The target was a GYD domain-containing protein from Pseudomonadota, and the site was a largely helical surface with both charged and nonpolar side chains.

Target sequence: MTTFFMFGSYSKESLEGIDALRTEKAKKLIQDAGGETVGIYTLLGSTDLVLIVKLPDIEAAAKISLGLSRLTGARFQTAPALDIDTFDALAAE

Starting nanobody (VHH) sequence: QVQLVESGGGLVQVGGSLRLSCVVSGSIASNYILGWYRQAPGKRREMVADIGSSGSTDYAGSVKGRFTISRDNAKKTSYLQMNNVKPEDTGVYYCRLYDYYGYWGQGTQVTVSS

Computed backbone of the complex, before any changes:
Amino acid sequence: MTTFFMFGSYSKESLEGIDALRTEKAKKLIQDAGGETVGIYTLLGSTDLVLIVKLPDIEAAAKISLGLSRLTGARFQTAPALDIDTFDALAAE
Amino acid sequence: QVQLVESGGGLVQVGGSLRLSCVVSGSIASNYILGWYRQAPGKRREMVADIGSSGSTDYAGSVKGRFTISRDNAKKTSYLQMNNVKPEDTGVYYCRLYDYYGYWGQGTQVTVSS
Repeated sequence: MTTFFMFGSYSKESLEGIDALRTEKAKKLIQDAGGETVGIYTLLGSTDLVLIVKLPDIEAAAKISLGLSRLTGARFQTAPALDIDTFDALAAE
Repeated sequence: QVQLVESGGGLVQVGGSLRLSCVVSGSIASNYILGWYRQAPGKRREMVADIGSSGSTDYAGSVKGRFTISRDNAKKTSYLQMNNVKPEDTGVYYCRLYDYYGYWGQGTQVTVSS
């Protein structure tokens, strides 16, 4: 399982369609892909939300990005993430 | 283009059973959620059940234990098995694909008579 940060931005049209059920459905999509939702946060800036998820691979991350885009109307930028301890161990080599 | 077509509605006696089907056609993702909603006369459309691609299900409290949602991914079909139906189950049943554009079927009438 790899951690991914998924940064979403809504268009004007997407904002008009925001629904609380969207969050429940997003978690269901992630679970159905074999993933785990670590957290979902609304951001008060140019990026509107972030989903922190654990997914088995980059193919699953791509599928979830497509599924979430279709579900929410948001555009997603997705980054794989390393635990800080893992990064520190690599840097000490 | 995505289309959803419901079938299987009709008249059913209180305590009886009925099975609804929804066929999805068109280009869709491999990971999607299908749902069933219903609308009684003079009421808002309400969620009944939904099912994810892996078979994970959710139900409205009013139908839990009586209705079962299932799906056949190869046929792109969702089924709603309605058992032990009650008068309050009367309404138009709609299939839904959870999508930003919000695709709905045309609806199929279910009428529960005593």

Numbering is sequential along each chain. Initially, the binder's CDR2 loop faced target Lys25, Lys28 and Asp32, while CDR1 and CDR3 both reached target Lys25 and Arg70. All structures and outcomes were computed, and none was confirmed by experiment.

## Variant 1

The serine 53 to proline variant was built from the starting design and was predicted to bind far more strongly. This CDR2 position exchanged a backbone hydrogen bond to target Asp32 for packing against Leu29 and Asp32. Binder Ser54 and Gly55 gained backbone bonds to Asp32 and binder Asp50 settled against target Lys28, although binder Asn31 lost its bond to Leu29. Proline may have stiffened the loop in a favorable shape. This variant became the running best.

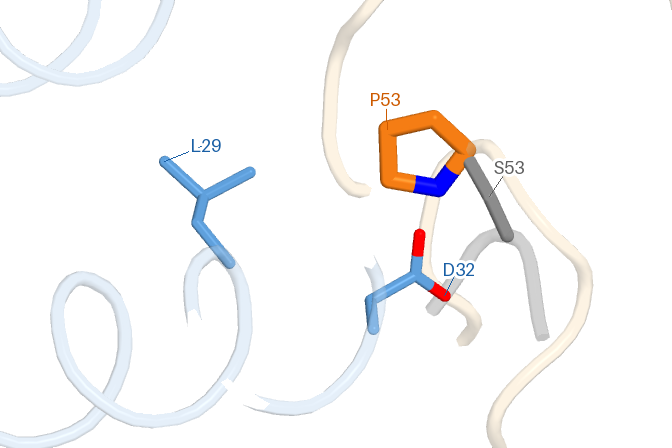
Serine 53 (gray) to proline (orange), with target Leu29 and Asp32 (blue). These views use one predicted model apiece and draw its polar contacts as dashes; the description keeps to bonds found in a majority of the models.

## Variant 2

With aspartate 99 to glycine in CDR3, the binder was expected to bind about as before. Packing against target Arg70 dwindled to faint contact with Arg70 and Leu71, suggesting that the side chain contributed little. Aspartate was retained.

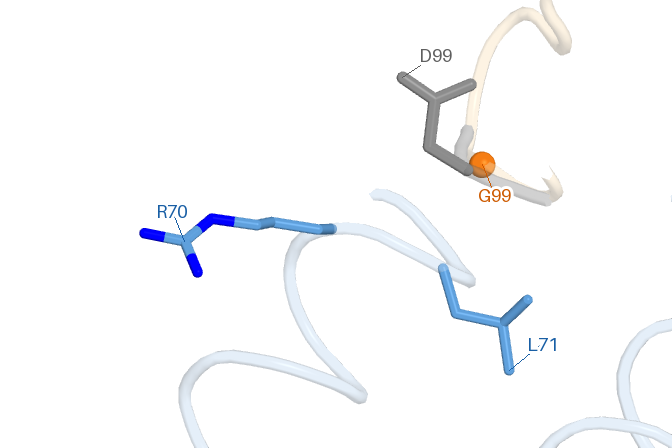
Aspartate 99 to glycine, with target Arg70 and Leu71.

## Variant 3

Alanine 29 to serine in CDR1 increased predicted affinity relative to the running best and was carried forward. Both residues only grazed target Arg70. The benefit may have been indirect, since binder Tyr32 gained packing against target Arg70, and binder Tyr98 against target Leu21.

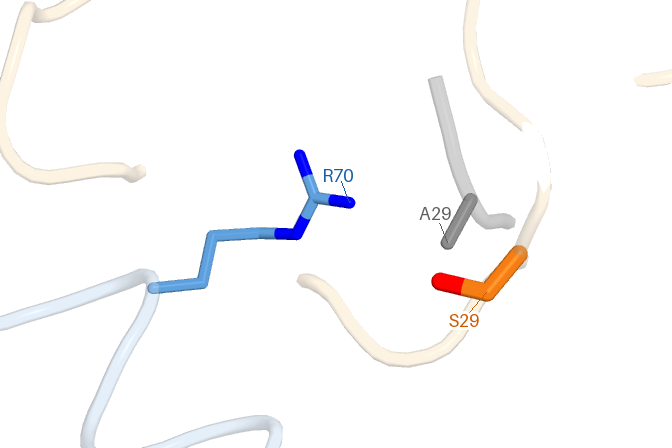
Alanine 29 to serine, with target Arg70.

## Variant 4

Together, aspartate 50 to glutamate, serine 56 to tyrosine and aspartate 58 to tryptophan were modelled as strongly affinity-reducing. The original CDR2 residues had supplied salt bridges to target Lys25 and Lys28 and hydrogen bonds to Lys28 and Asp32. The variant could not be placed reliably, so its contacts were unknown.

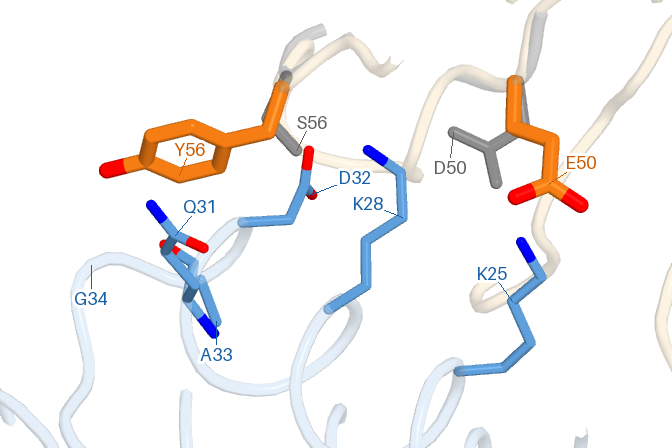
Serine 56 to tyrosine and aspartate 50 to glutamate, overlaid on the earlier pose near target Lys25, Lys28 and Asp32.

## Variant 5

A variant combining isoleucine 33 to leucine, glycine 52 to aspartate and aspartate 58 to glycine was predicted to be a much weaker binder. Binder Ile33 had rested against target Lys25, Lys28 and Leu29, and no dependable pose remained. Losing the binder Asp58 salt bridge or placing an acid near target Asp32 could have contributed, but the effects were not separated.

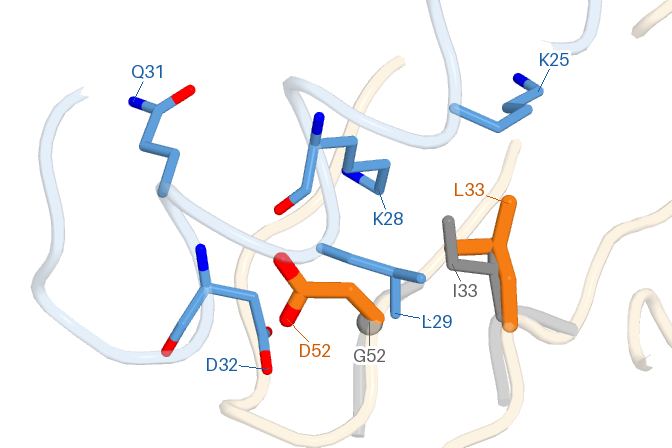
Isoleucine 33 to leucine and glycine 52 to aspartate, overlaid on the earlier pose near target Lys25, Lys28, Leu29 and Asp32.

## Variant 6

With serine 56 to leucine, the binder was expected to bind far less readily. The serine had hydrogen-bonded to target Asp32 and made backbone bonds with Lys28 and Asp32. Leucine lacks the hydroxyl, which may have mattered in this background, but its pose was too uncertain to tell.

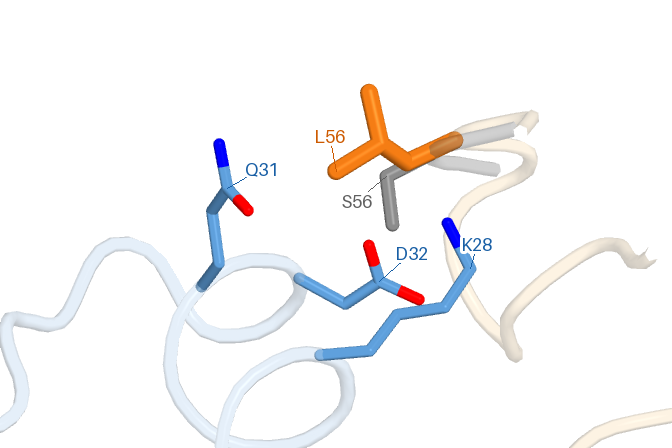
Serine 56 to leucine, with target Lys28, Gln31 and Asp32.

## Variant 7

Serine 27 to leucine, proline 53 to leucine and glycine 55 to tyrosine together sharply decreased computed affinity. Binder Ser27 had only brushed target Arg70, whereas Pro53 and Gly55 had both engaged target Asp32. Disruption of the CDR2 turn was plausible, although no reliable structure showed it.

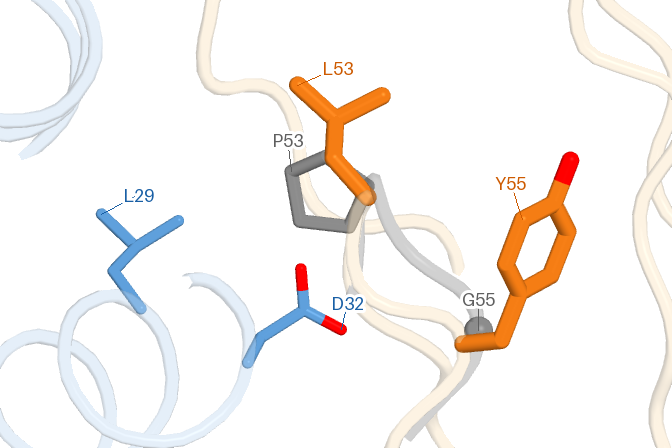
Proline 53 to leucine and glycine 55 to tyrosine, overlaid on the earlier pose near target Leu29 and Asp32.

## Variant 8

Tyrosine 100 to tryptophan in CDR3 was modelled as roughly affinity-neutral, leaving the running best unchanged. Both rings lay against target Glu13, Ser14, Thr72 and Gly73, and the backbone bonds to Arg70 and Leu71 persisted. The tyrosine's hydrogen bonds to the Glu13 and Ser14 backbone disappeared, apparently at little net cost.

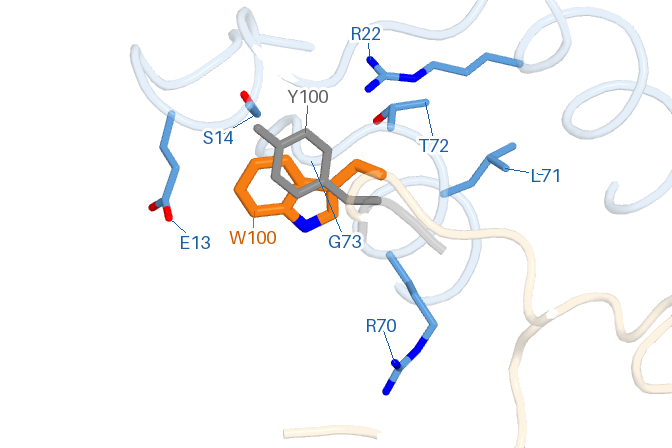
Tyrosine 100 to tryptophan, with target Glu13, Ser14 and Arg70 through Gly73.

## Variant 9

The aspartate 50 to glutamate variant, built from the running best, was predicted to be by far the weaker binder. The aspartate had bridged target Lys25 and Lys28. Glutamate kept the charge yet gave no trustworthy pose, suggesting that side-chain length mattered.

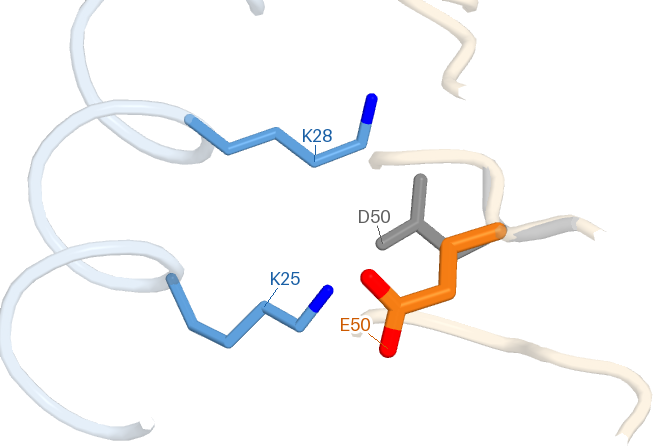
Aspartate 50 to glutamate, overlaid on the earlier pose near target Lys25 and Lys28.

## Variant 10

With aspartate 50 to lysine, the binder was expected to bind much less readily. Its placement was uncertain, but a positive charge facing target Lys25 and Lys28 would probably replace the salt bridges with repulsion.

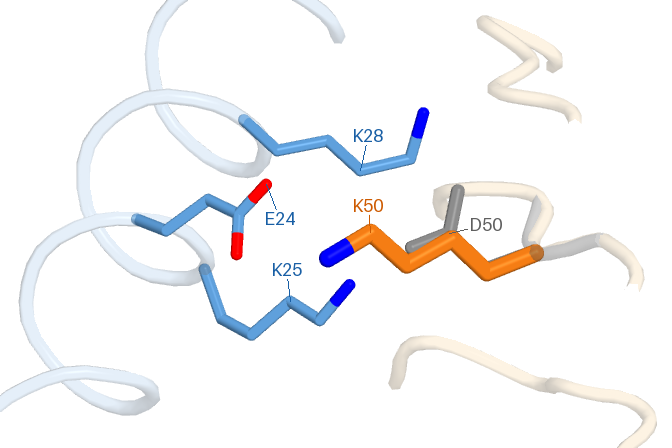
Aspartate 50 to lysine, overlaid on the earlier pose near target Glu24, Lys25 and Lys28.

## Variant 11

Glycine 52 to serine greatly decreased predicted affinity. Glycine had scarcely met target Lys28 and Asp32, whereas serine pressed against Asp32 and hydrogen-bonded to it. However, binder Asp50 lost packing with target Lys28, as did binder Pro53 and Ser54 with Asp32. The added side chain may have displaced its neighbors.

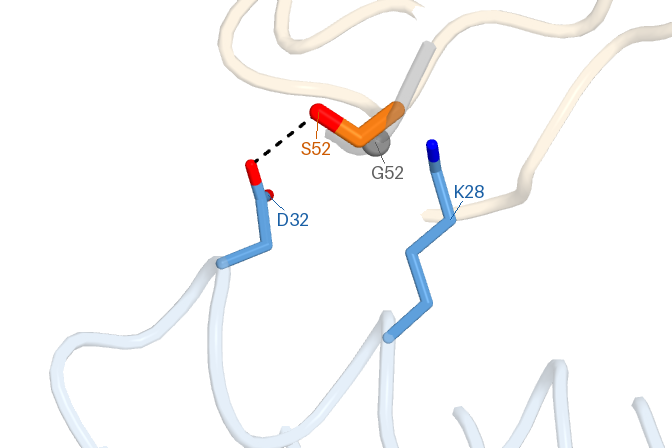
Glycine 52 to serine, with target Lys28 and Asp32.

## Variant 12

Serine 56 to lysine was computed to be strongly affinity-reducing. Lysine kept the backbone bonds and added packing against target Gln31, but lost the side-chain bond to Asp32. Farther away, binder Tyr100 lost its bonds to target Glu13 and Ser14. Other variants fared differently after such a loss, so the contacts did not fully explain the drop.

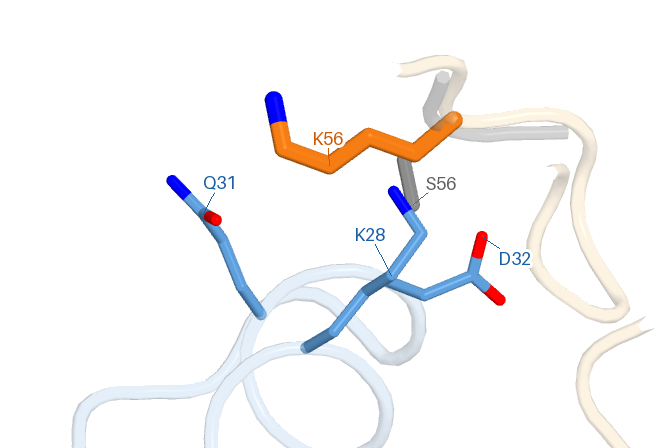
Serine 56 to lysine, with target Lys28, Gln31 and Asp32.

## Variant 13

The tyrosine 98 to asparagine variant was predicted to be a far weaker binder than the running best. This CDR3 ring had covered target Leu21 and Lys25. A small polar side chain probably could not replace that surface, and no credible pose emerged.

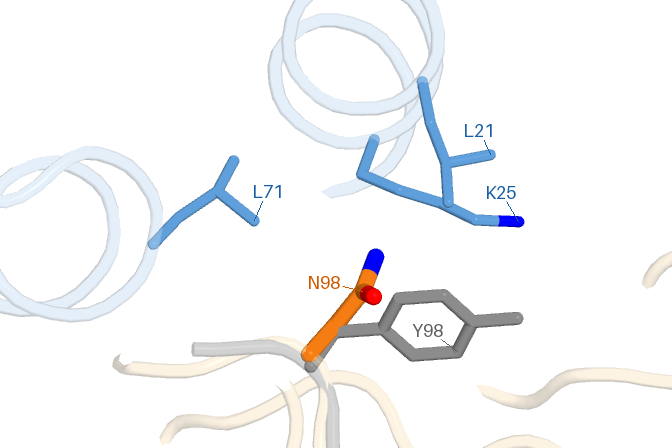
Tyrosine 98 to asparagine, overlaid on the earlier pose near target Leu21, Lys25 and Leu71.

## Variant 14

With glycine 52 to glutamate, the binder was expected to bind far less readily. The complex was poorly defined. As with serine, there may have been too little room beside target Lys28 and Asp32, and the acid could also have repelled Asp32.

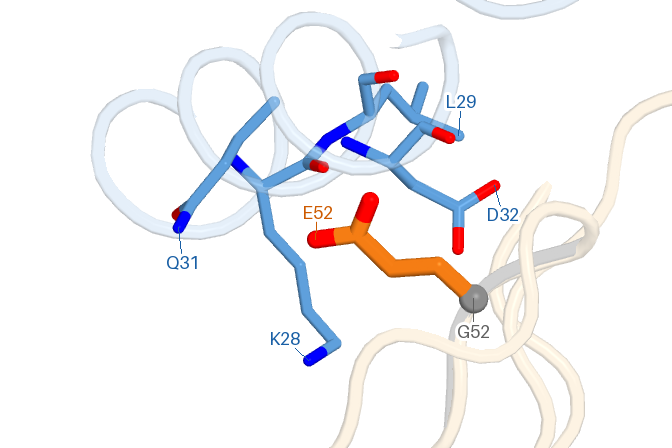
Glycine 52 to glutamate, overlaid on the earlier pose near target Lys28 and Asp32.

## Variant 15

For isoleucine 51 to valine, predicted affinity approximately matched the running best. Both CDR2 residues made only marginal contact with target Lys28, consistent with a minor interface role. Isoleucine was retained.

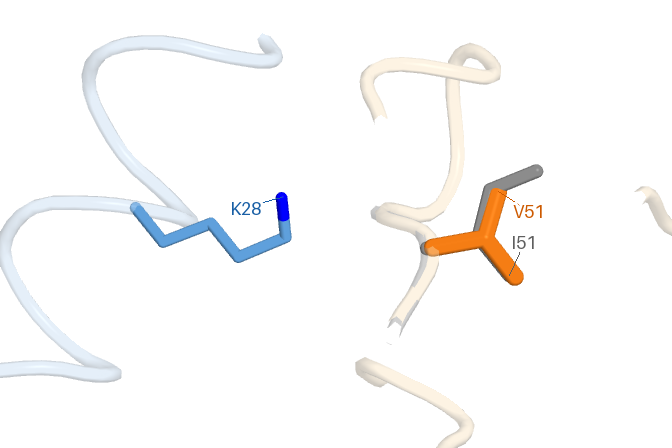
Isoleucine 51 to valine, with target Lys28.

## Variant 16

Proline 53 to tyrosine was modelled as strongly affinity-reducing. Proline had fitted against target Leu29 and Asp32, and the variant could not be positioned with confidence. Added bulk or lost backbone restraint may have been responsible.

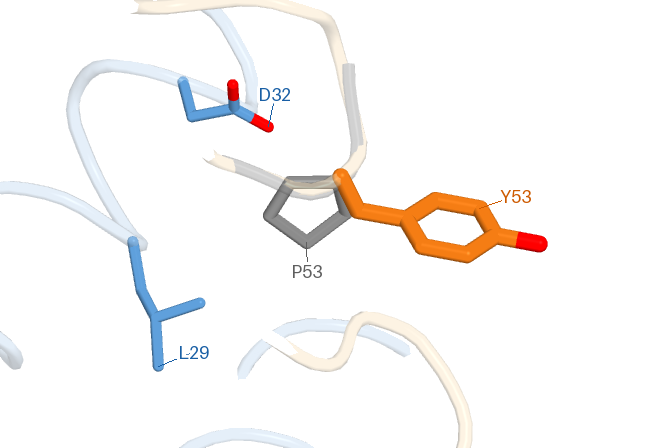
Proline 53 to tyrosine, overlaid on the earlier pose near target Leu29 and Asp32.

## Variant 17

A variant with asparagine 31 to serine, isoleucine 51 to valine and serine 56 to glutamine was predicted to bind much more weakly. Binder Asn31 had skimmed target Lys63, Leu66, Gly67 and Arg70, and binder Ser56 had bonded to target Asp32, but the new contacts were unresolved. Valine alone had been neutral, which tentatively implicated position 31 or 56.

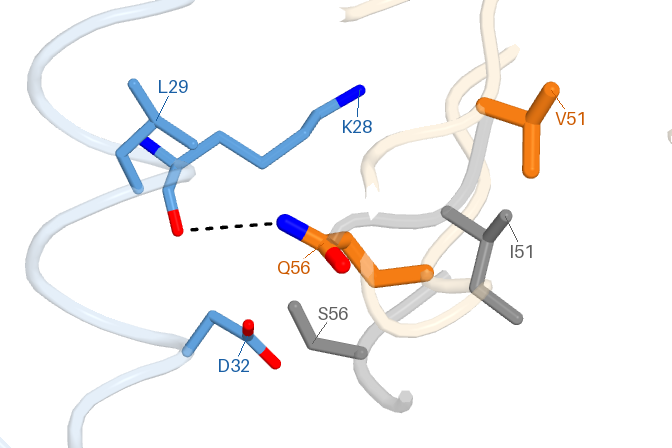
Serine 56 to glutamine and isoleucine 51 to valine, with target Lys28, Leu29 and Asp32.

## Variant 18

With asparagine 31 to leucine, serine 56 to leucine and tyrosine 100 to tryptophan, the binder was expected to bind more readily, and all three were carried forward. In CDR1, Leu31 turned glancing contact into packing against target Lys63 and Leu66, whose aliphatic surfaces suit leucine. Binder Leu56 lost the hydroxyl bond but kept the backbone bonds and lay against target Gln31 and Asp32. Binder Trp100 preserved the ring packing and backbone bonds, while Tyr98 lost its packing with target Leu21.

Alone, Leu56 had been strongly unfavorable and Trp100 neutral. Leu31 was never tested alone, so the gain could be assigned only to the combination.

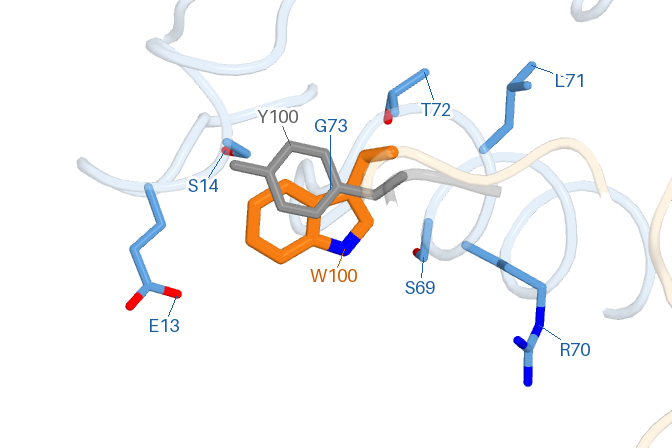
Tyrosine 100 to tryptophan, with target Glu13, Ser14 and Ser69 through Gly73.

## Variant 19

Tyrosine 32 to histidine in CDR1 decreased predicted affinity relative to the running best and was not kept. Histidine still lay against target Arg70, but binder Ser27 lost its hydrogen bond to that arginine and binder Asp99 lost its packing there. The larger tyrosine may have held Arg70 in position for both.

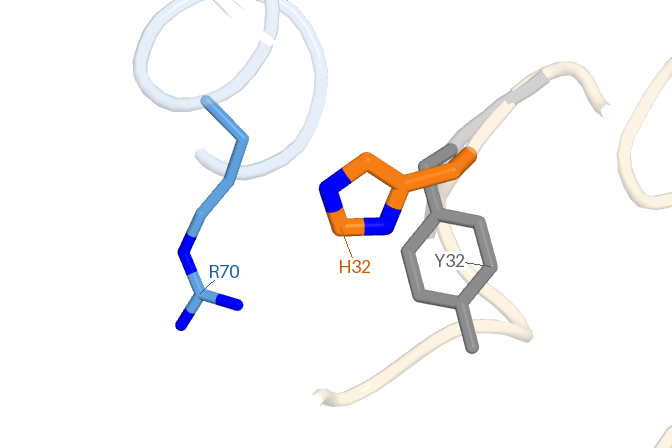
Tyrosine 32 to histidine, with target Arg70.

## Overall best design

The best design was variant 18, predicted to bind far more strongly than the start. It differed by binder Ser29, Leu31, Pro53, Leu56 and Trp100.

Final sequence: QVQLVESGGGLVQVGGSLRLSCVVSGSISSLYILGWYRQAPGKRREMVADIGPSGLTDYAGSVKGRFTISRDNAKKTSYLQMNNVKPEDTGVYYCRLYDWYGYWGQGTQVTVSS

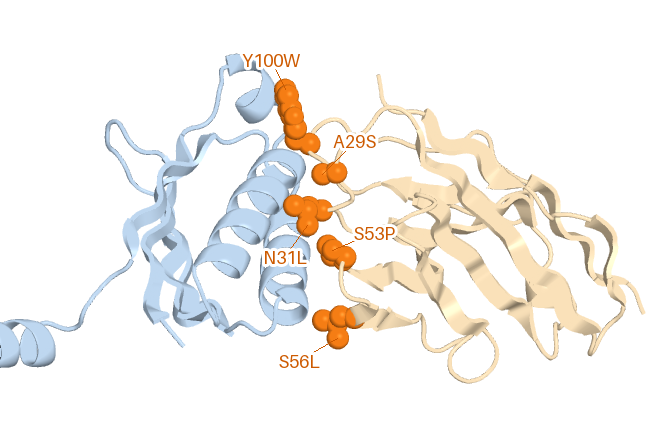
The final complex, with the target pale blue, the binder pale orange and side chains that differ from the start as orange spheres.

## What the predictions favored

Against the target helix bearing Lys25, Lys28 and Asp32, the predictions favored a closely fitted CDR2: a short acid at binder position 50, glycine at 52, proline at 53, and backbone hydrogen bonds from 54 through 56. Binder Ile33 and Asp58 added packing and a salt bridge, although neither was varied alone.

Elsewhere on the binder, they favored serine at 29, tyrosine at 32 and 98, and either tyrosine or tryptophan at 100. Leucine at 31, facing target Lys63 and Leu66, was favored as part of a combination.

They argued against lengthening the acid or reversing its charge at binder position 50, adding a side chain at 52, placing bulk at 53, or shrinking the tyrosines at 32 and 98. Replacing Ser56 was unfavorable except when leucine accompanied Leu31 and Trp100, so that position was best judged together with the rest of the sequence.